The target is a UPF0102 protein, SAMN04488120_10392, from Gammaproteobacteria, possibly just one domain of it. The binder is a nanobody of 112 residues.

Target sequence: MIRGAQAEDAALALLQRRGLELVARNFRCRGGELDLVMLDDDVLVIVEVRARTHPGFAGAAESVDARKRARLVAATQMFLLAYPHHAQRAVRFDLVAYDGNRAEWIQAAFDG

Starting nanobody: EVQLVESGGGLVQAGGSLRLSCVASGITISSDHMAWYRQPPGNERDWVATIPDGKPTYADSVKGRFTVSRDNAKNTLYLQMNSLEPEDTATYYCWDVQYNIWGQGTLVTVSS

Modelled complex:
Amino acid sequence: MIRGAQAEDAALALLQRRGLELVARNFRCRGGELDLVMLDDDVLVIVEVRARTHPGFAGAAESVDARKRARLVAATQMFLLAYPHHAQRAVRFDLVAYDGNRAEWIQAAFDG
Amino acid sequence: EVQLVESGGGLVQAGGSLRLSCVASGITISSDHMAWYRQPPGNERDWVATIPDGKPTYADSVKGRFTVSRDNAKNTLYLQMNSLEPEDTATYYCWDVQYNIWGQGTLVTVSS
Repeated sequence: MIRGAQAEDAALALLQRRGLELVARNFRCRGGELDLVMLDDDVLVIVEVRARTHPGFAGAAESVDARKRARLVAATQMFLLAYPHHAQRAVRFDLVAYDGNRAEWIQAAFDG
Repeated sequence: EVQLVESGGGLVQAGGSLRLSCVASGITISSDHMAWYRQPPGNERDWVATIPDGKPTYADSVKGRFTVSRDNAKNTLYLQMNSLEPEDTATYYCWDVQYNIWGQGTLVTVSS
């Protein structure tokens, strides 16, 4: 899985055009990493950004395996301890997948 | 080998000021999300402030009175505490979110 700074910048711009507000990017902790943390009104949105690596690969949601999902959930828990004023928000996990210049934004790609 | 060491605590009269320091060794904290927590006597740890790579955030109870800052050259996190109140009496802990490392704490006692 390759996450380039270019893909993250593009995903951020896409989401901001859709009205989401940036809270943090590249939040790292021992248990994992969050690419983009955004607000969609009152909802805290954890956005994973991916570039597709193979032609014909199935939909982006199918490529986030259980281990990656567990790491995203763990990192989100650490984020909320560091930023408790977000702790009462509903949390949603989105995926933005790039195939060349084309983006697919999958809201609620998995349950936390 | 990896340590966070707080200092600067002590006894101060209400209305006074203190500056806490948290010196890191064995890691570089320059881009880490760092936080201050405090534990009042007989209570659980409460969040005080967090500094990301960007604008700090504060608990409502300390806004306008406390300022968190970082000196990358000294690998040190600071908490400037002004207009201290007896309710600020606590052991103050420094936390590096990325490494999930806590300091041993420094006691602040605010007398009326």

The target's site joins two stretches. One is a strand bearing F27, R28 and C29, followed by R30 in a loop. The other is largely helical and holds M78, L81, A82, Y83, P84 and H85. Numbering is sequential along each chain and follows no antibody scheme.

All structures and binding effects here come from computation, not experiment. Each candidate adds substitutions to the best nanobody so far, called the reference, and is compared with it.

What happens with H33V/V97I?

The pair is predicted to be harmful. In CDR1, valine still rests against the target's F27 and Y83 but cannot make histidine's hydrogen bond to Y83. In CDR3, isoleucine keeps valine's contacts with F27 and A82, while the binder's W95 loses touch with A82. Either loss could matter, and the starting design remains the reference.

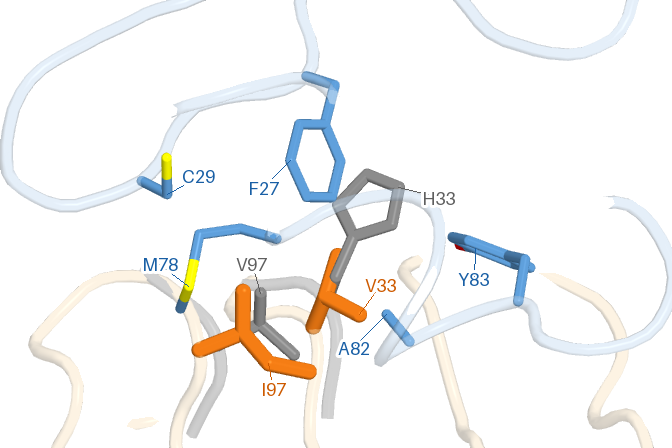
H33V and V97I near the target's F27, A82 and Y83, with old side chains gray, new ones orange and target residues blue. Only one of the repeated predictions is pictured each time, with dashes for its possible hydrogen bonds; the text goes by what most predictions agree on, which may be fewer bonds.

How does T50S/Y99R fare?

It comes out behind in the prediction. Serine at 50, in CDR2, keeps the hydrogen bond to the target's A82 backbone and the contact with Y83. Lacking threonine's methyl group, it no longer packs against A82. Arginine at 99, in CDR3, loses the backbone hydrogen bond to the target's R30 and brings like charges close together.

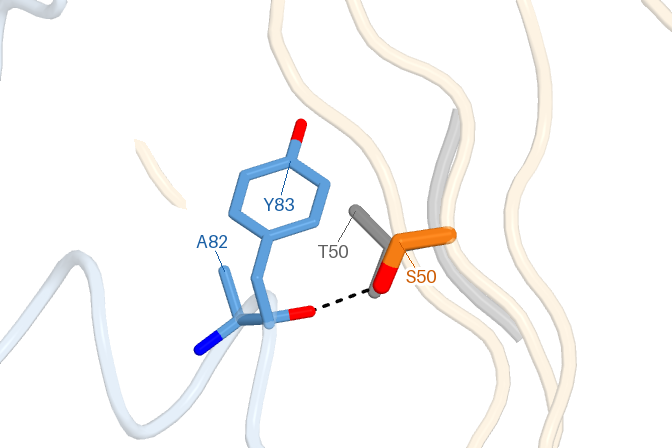
T50S beside the target's A82 and Y83.

What about T57V/V97I?

This candidate is predicted to be harmful. Valine at 57, in CDR2, adds the target's Y83 to the existing H85 contact, and framework W47 also reaches H85. Isoleucine at 97 touches F27 and A82 as valine does. These contacts do not explain the setback.

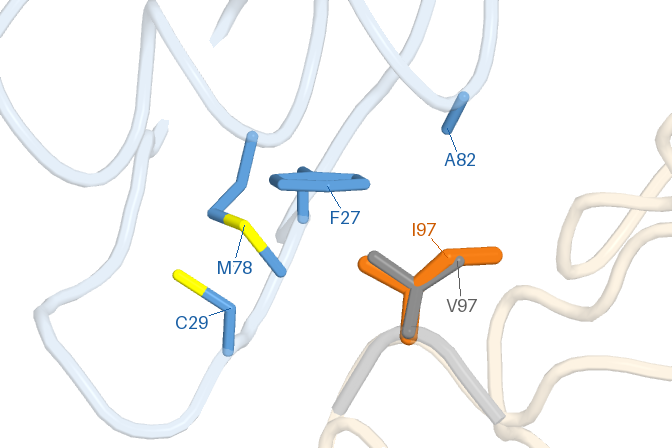
V97I among the target's F27, C29, M78 and A82.

What does I51M/W95Y do?

It falls far behind in the prediction, with no reliable binding pose. The reference's I51, in CDR2, only grazes the target's Y83, whereas W95, in CDR3, covers M78, L81 and A82. Tyrosine's smaller ring may cover that hydrophobic patch poorly, though the methionine could also contribute.

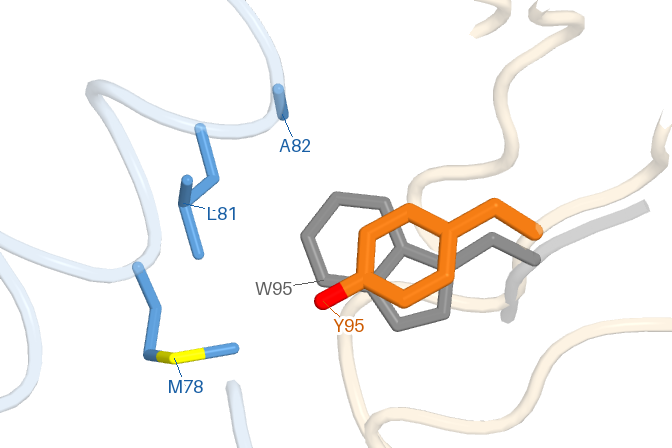
W95Y facing the target's M78, L81 and A82.

How does H33Y/T57Y compare?

The prediction puts it behind. Tyrosine at 33 lies against the target's F27 and Y83 without histidine's hydrogen bond. Tyrosine at 57 touches Y83 as well as H85, while the binder's V97 loses A82. The larger rings may shift the fit slightly.

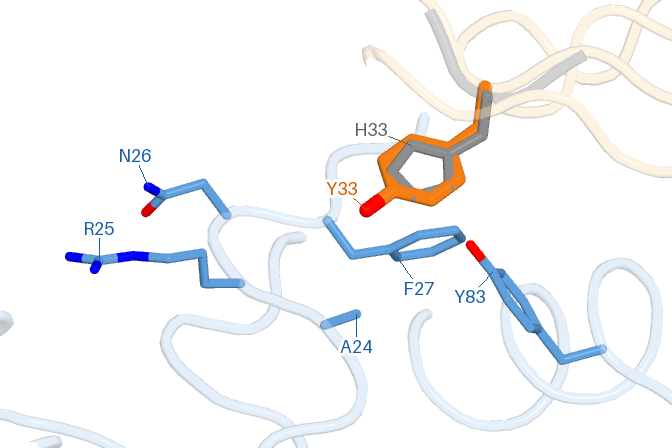
H33Y near the target's N26, F27 and Y83.

What comes of T50D/P52G/V97L/Y99S?

The set is predicted to be very harmful, and the nanobody cannot be placed with confidence. Aspartate puts a charge where T50 nestles against the target's A82 and Y83, and leucine reshapes the side chain facing F27. Glycine replaces a proline that skims Y83, and serine replaces a tyrosine whose backbone bonds to R30. No single cause can be picked out.

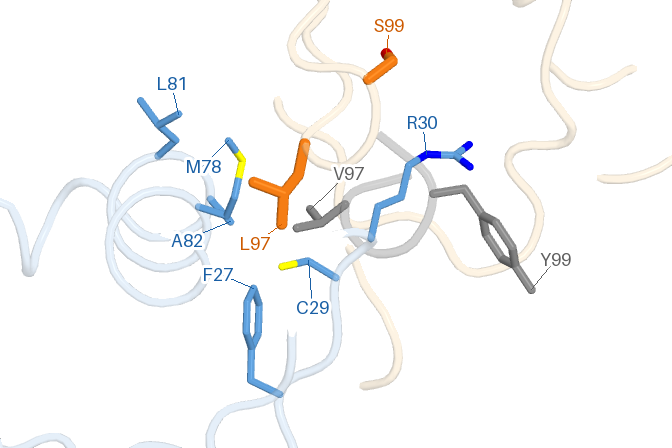
V97L and Y99S with the target's F27, R30 and A82.

And H33P/Q98T?

This pair comes out far behind in the prediction, without a dependable pose. Proline removes the histidine that bonds to the target's Y83. Threonine shortens Q98, a CDR3 residue that leans on R28 and pairs backbone to backbone with R30. Both restrict the backbone, which this reference may not accommodate.

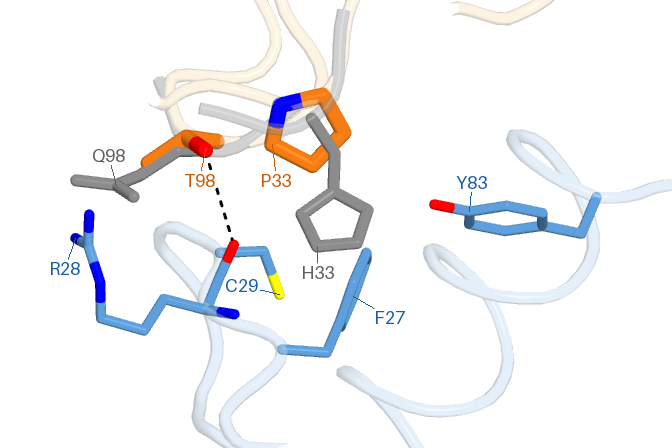
Q98T and H33P near the target's F27, R28 and Y83.

What is the effect of P52S/N100D?

The pair is predicted to be helpful and becomes the reference. Serine at 52, like proline, only brushes the target's Y83. Aspartate at 100, in CDR3, keeps asparagine's contact with M78 and adds R30, although the binder's V97 lets go of A82. Attraction between aspartate and arginine is a plausible reason, but serine may share the credit.

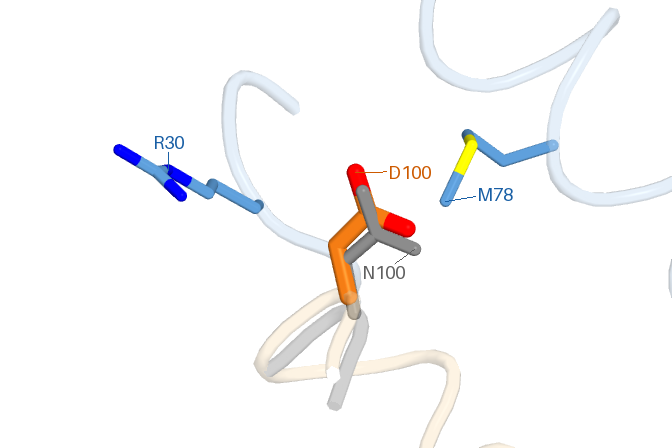
N100D beside the target's R30 and M78.

Where does T50I/Q98G land?

It lands far behind in the prediction, with no trustworthy pose. Isoleucine lacks the hydroxyl with which T50 bonds to the target's A82 backbone. Glycine could still form Q98's backbone bond to R30, but its flexibility may loosen that part of CDR3.

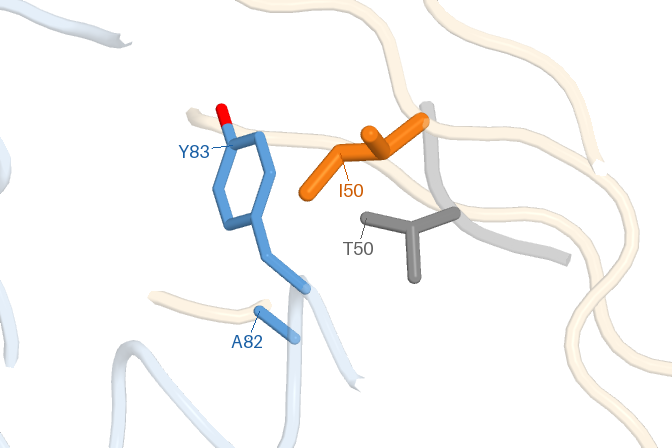
T50I next to the target's A82 and Y83.

How does H33F/W95L turn out?

It is predicted to be very harmful, leaving the binding position uncertain. Phenylalanine cannot make histidine's hydrogen bond to the target's Y83. Leucine is hydrophobic but offers much less surface than tryptophan to M78, L81 and A82, a possible weakness it shares with W95Y.

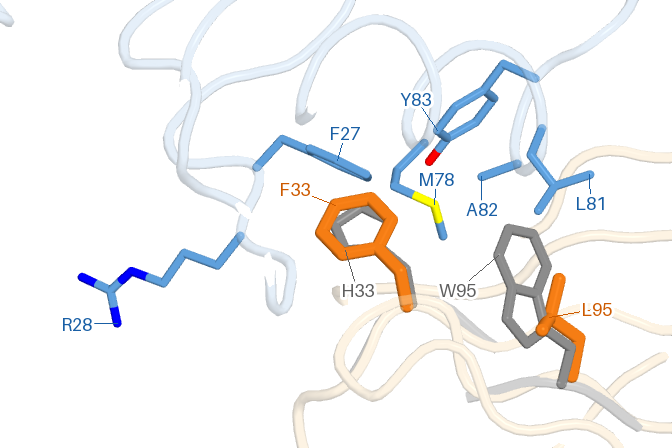
H33F and W95L with the target's F27, M78, L81, A82 and Y83.

What follows from H33V/V97W?

The candidate comes out far behind in the prediction, and no firm pose emerges. Valine again removes the histidine that bonds to the target's Y83. The reference's V97 sits against F27 and M78, where a tryptophan may be too bulky.

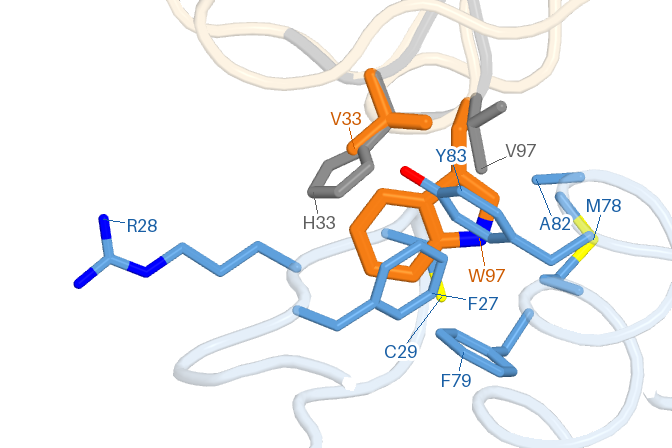
V97W and H33V, laid onto the earlier design's pose, near the target's F27, M78 and Y83.

What about T28D/H33P/S52V/Q98T?

Together they are predicted to be very harmful, with no convincing pose. The binder's T28, in CDR1, has no lasting target contact, and S52 hardly meets the target's Y83. H33P and Q98T again alter the residues facing F27, Y83 and R30, but four simultaneous substitutions leave the cause open.

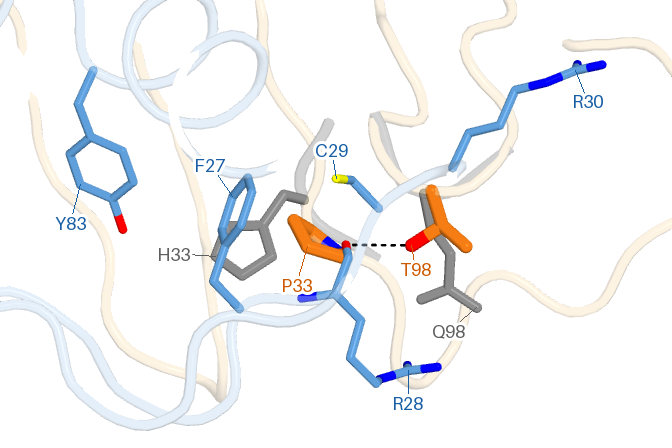
Q98T and H33P beside the target's F27, R28, R30 and Y83.

How does T50E/D100A perform?

The prediction places it far behind and yields no secure pose. Glutamate puts a long, charged side chain into threonine's close fit with the target's A82 and Y83. Alanine removes the aspartate that meets R30 and M78. Either could unsettle the interface.

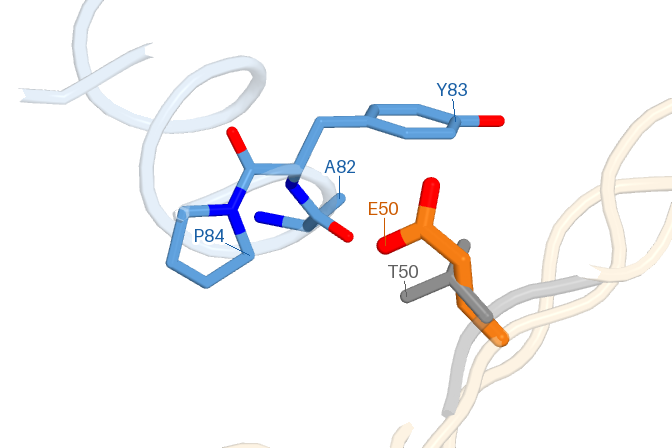
T50E, laid onto the earlier design's pose, by the target's A82, Y83 and P84.

What does W95E/Y99Q bring?

It is predicted to be very harmful, and the pose becomes unreliable. Y99 has only a glancing contact with the target's R30 in this reference. The likelier trouble is at 95, where a carboxylate replaces the broad ring covering M78, L81 and A82.

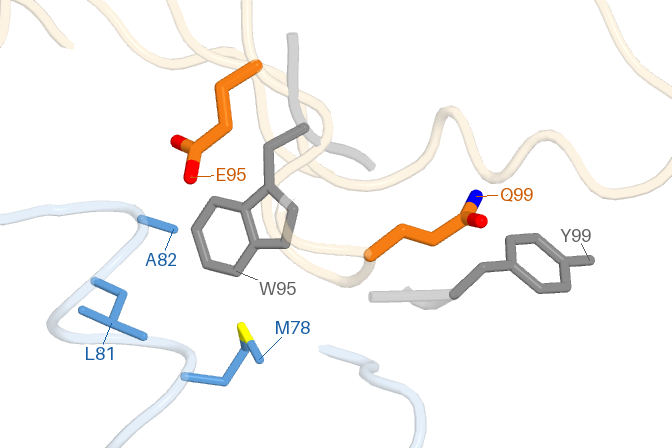
W95E and Y99Q with the target's M78, L81 and A82.

And T50D/W95L/Y99R/D100Y?

This set also comes out far behind in the prediction, with no well-defined pose. It removes both the threonine bonded to the target's A82 and the tryptophan on its helix. Near R30, it adds a positive charge and takes away a negative one. Any of these could contribute.

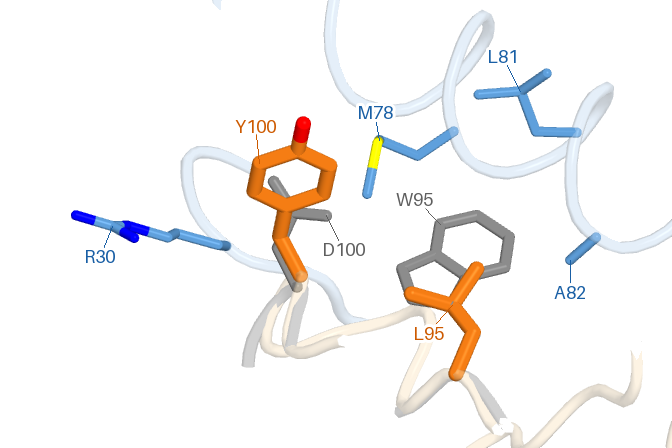
D100Y and W95L, laid onto the earlier design's pose, near the target's R30, M78, L81 and A82.

What happens with S31G/T57E/Q98T/Y99E?

The set comes out ahead in the prediction and becomes the reference. Position 31, in CDR1, stays clear of the target, while glutamate at 57 trades threonine's H85 contact for Y83. Threonine at 98 packs against R28, and E99 bonds to R30 through its backbone. The binder's V97 regains A82, though D100 loses R30.

An acidic CDR3 may suit the two target arginines, but no substitution is tested alone. Q98T also appears in two losing candidates, so its value may depend on the surrounding sequence.

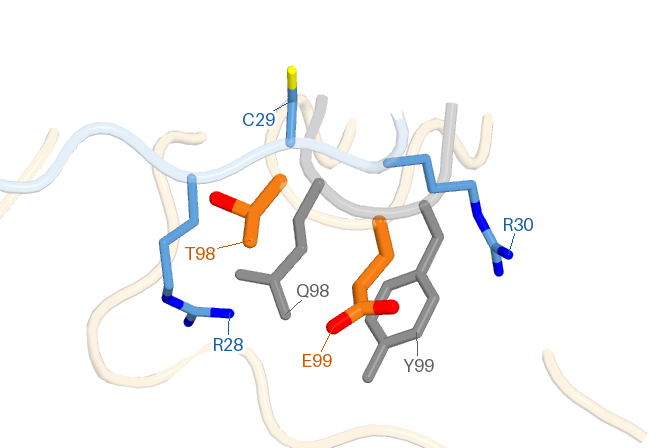
Q98T and Y99E along the target's R28, C29 and R30.

How does S52G/A59L compare?

It is predicted to be harmless but no better, so the reference stands. Glycine grazes the target's Y83 much as serine does, and position 59, in CDR2, makes no steady contact either way. The binder's D60 gains a hydrogen bond to H85 without evident benefit.

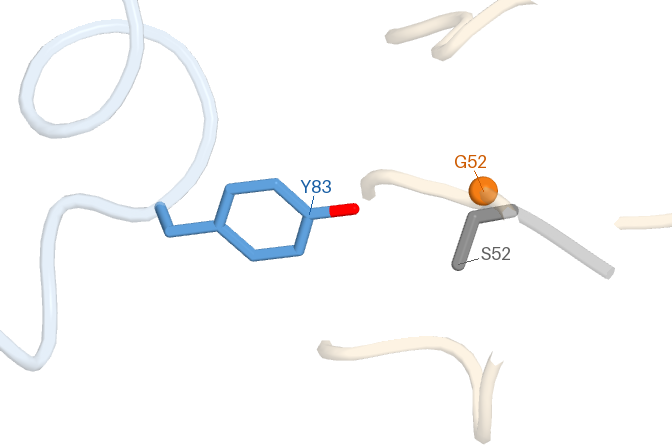
S52G near the target's Y83.

What does H33P/P56G do?

This pair is predicted to be helpful and is carried forward. Proline at 33 keeps the contact with the target's F27 but gives up Y83, and the binder's S52 now supplies a hydrogen bond to that tyrosine. Position 56, in CDR2, stays off the target, though glycine may let the loop adjust. That handover could explain why H33P fits here despite appearing in earlier losing candidates.

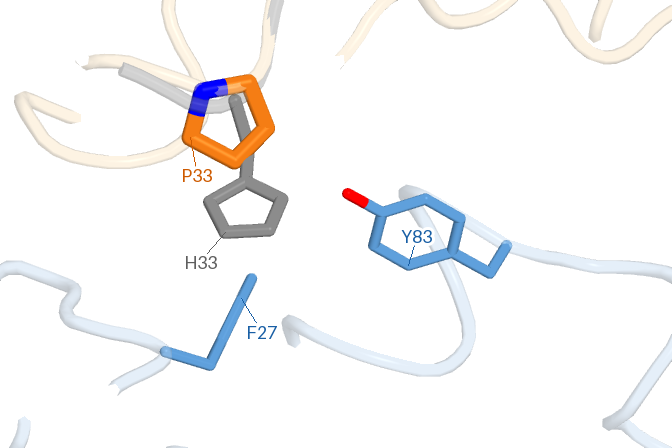
H33P beside the target's F27 and Y83.

What is the result of E57Y/T98Q?

The pair comes out far behind in the prediction. Tyrosine at 57 keeps the target's Y83 and adds H85, but the binder's W47 loses its packing on H85 and Y58 loses its backbone bond to it. Glutamine at 98 still touches R28, yet lacks T98's hydrogen bonds to the backbones of R28 and R30. Both ends of the interface appear to loosen.

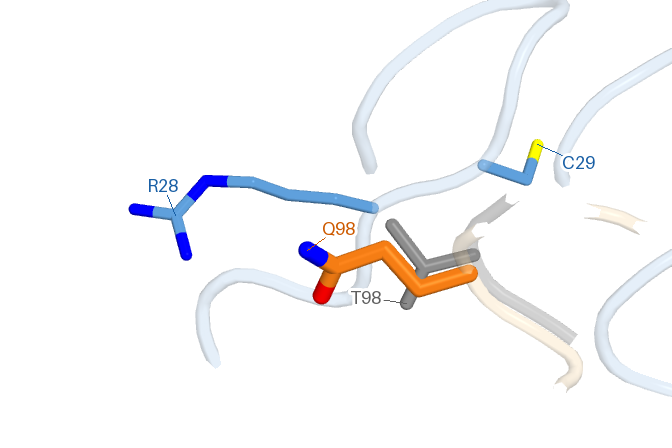
T98Q by the target's R28 and C29.

The best design overall carries S31G/H33P/P52S/P56G/T57E/Q98T/Y99E/N100D. It comes out far ahead of the start in the prediction, with a confidently modelled interface.

Final nanobody: EVQLVESGGGLVQAGGSLRLSCVASGITISGDPMAWYRQPPGNERDWVATISDGKGEYADSVKGRFTVSRDNAKNTLYLQMNSLEPEDTATYYCWDVTEDIWGQGTLVTVSS

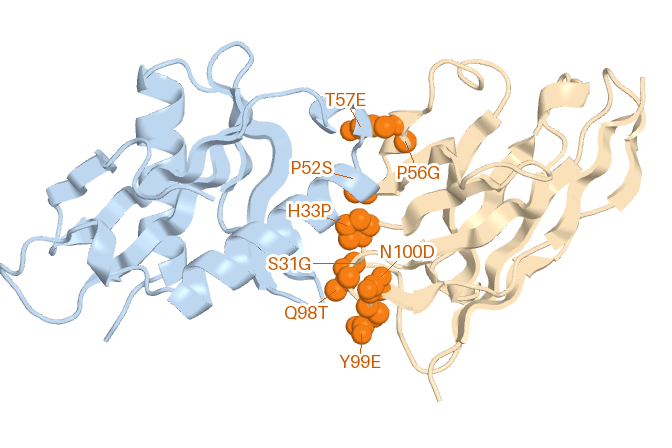
The final complex, with the target pale blue, the binder pale orange and side chains that differ from the start as orange spheres.

So what does this target want from a binder?

The predictions favor a broad tryptophan at 95 over the target's M78, L81 and A82, and a compact valine at 97 against F27 and A82. At 50 they favor threonine, which both packs and bonds to the A82 backbone. The binder's Y37 bonds to the L81 backbone, W47 covers P84 and H85, and the Y58 backbone bonds to H85.

Along the target's strand, the favored combination has T98 bonding to the R28 and R30 backbones, followed by acidic E99 and D100, the latter against M78. P33 rests on F27, while S52 bonds to Y83 and E57 packs against it.

The predictions disfavor candidates with smaller residues at 95, larger ones at 97, a replacement for T50, tyrosine at 57 or arginine at 99, as well as those that leave Y83 without a hydrogen bond. Because the substitutions always come in groups, these preferences are inferences from combinations.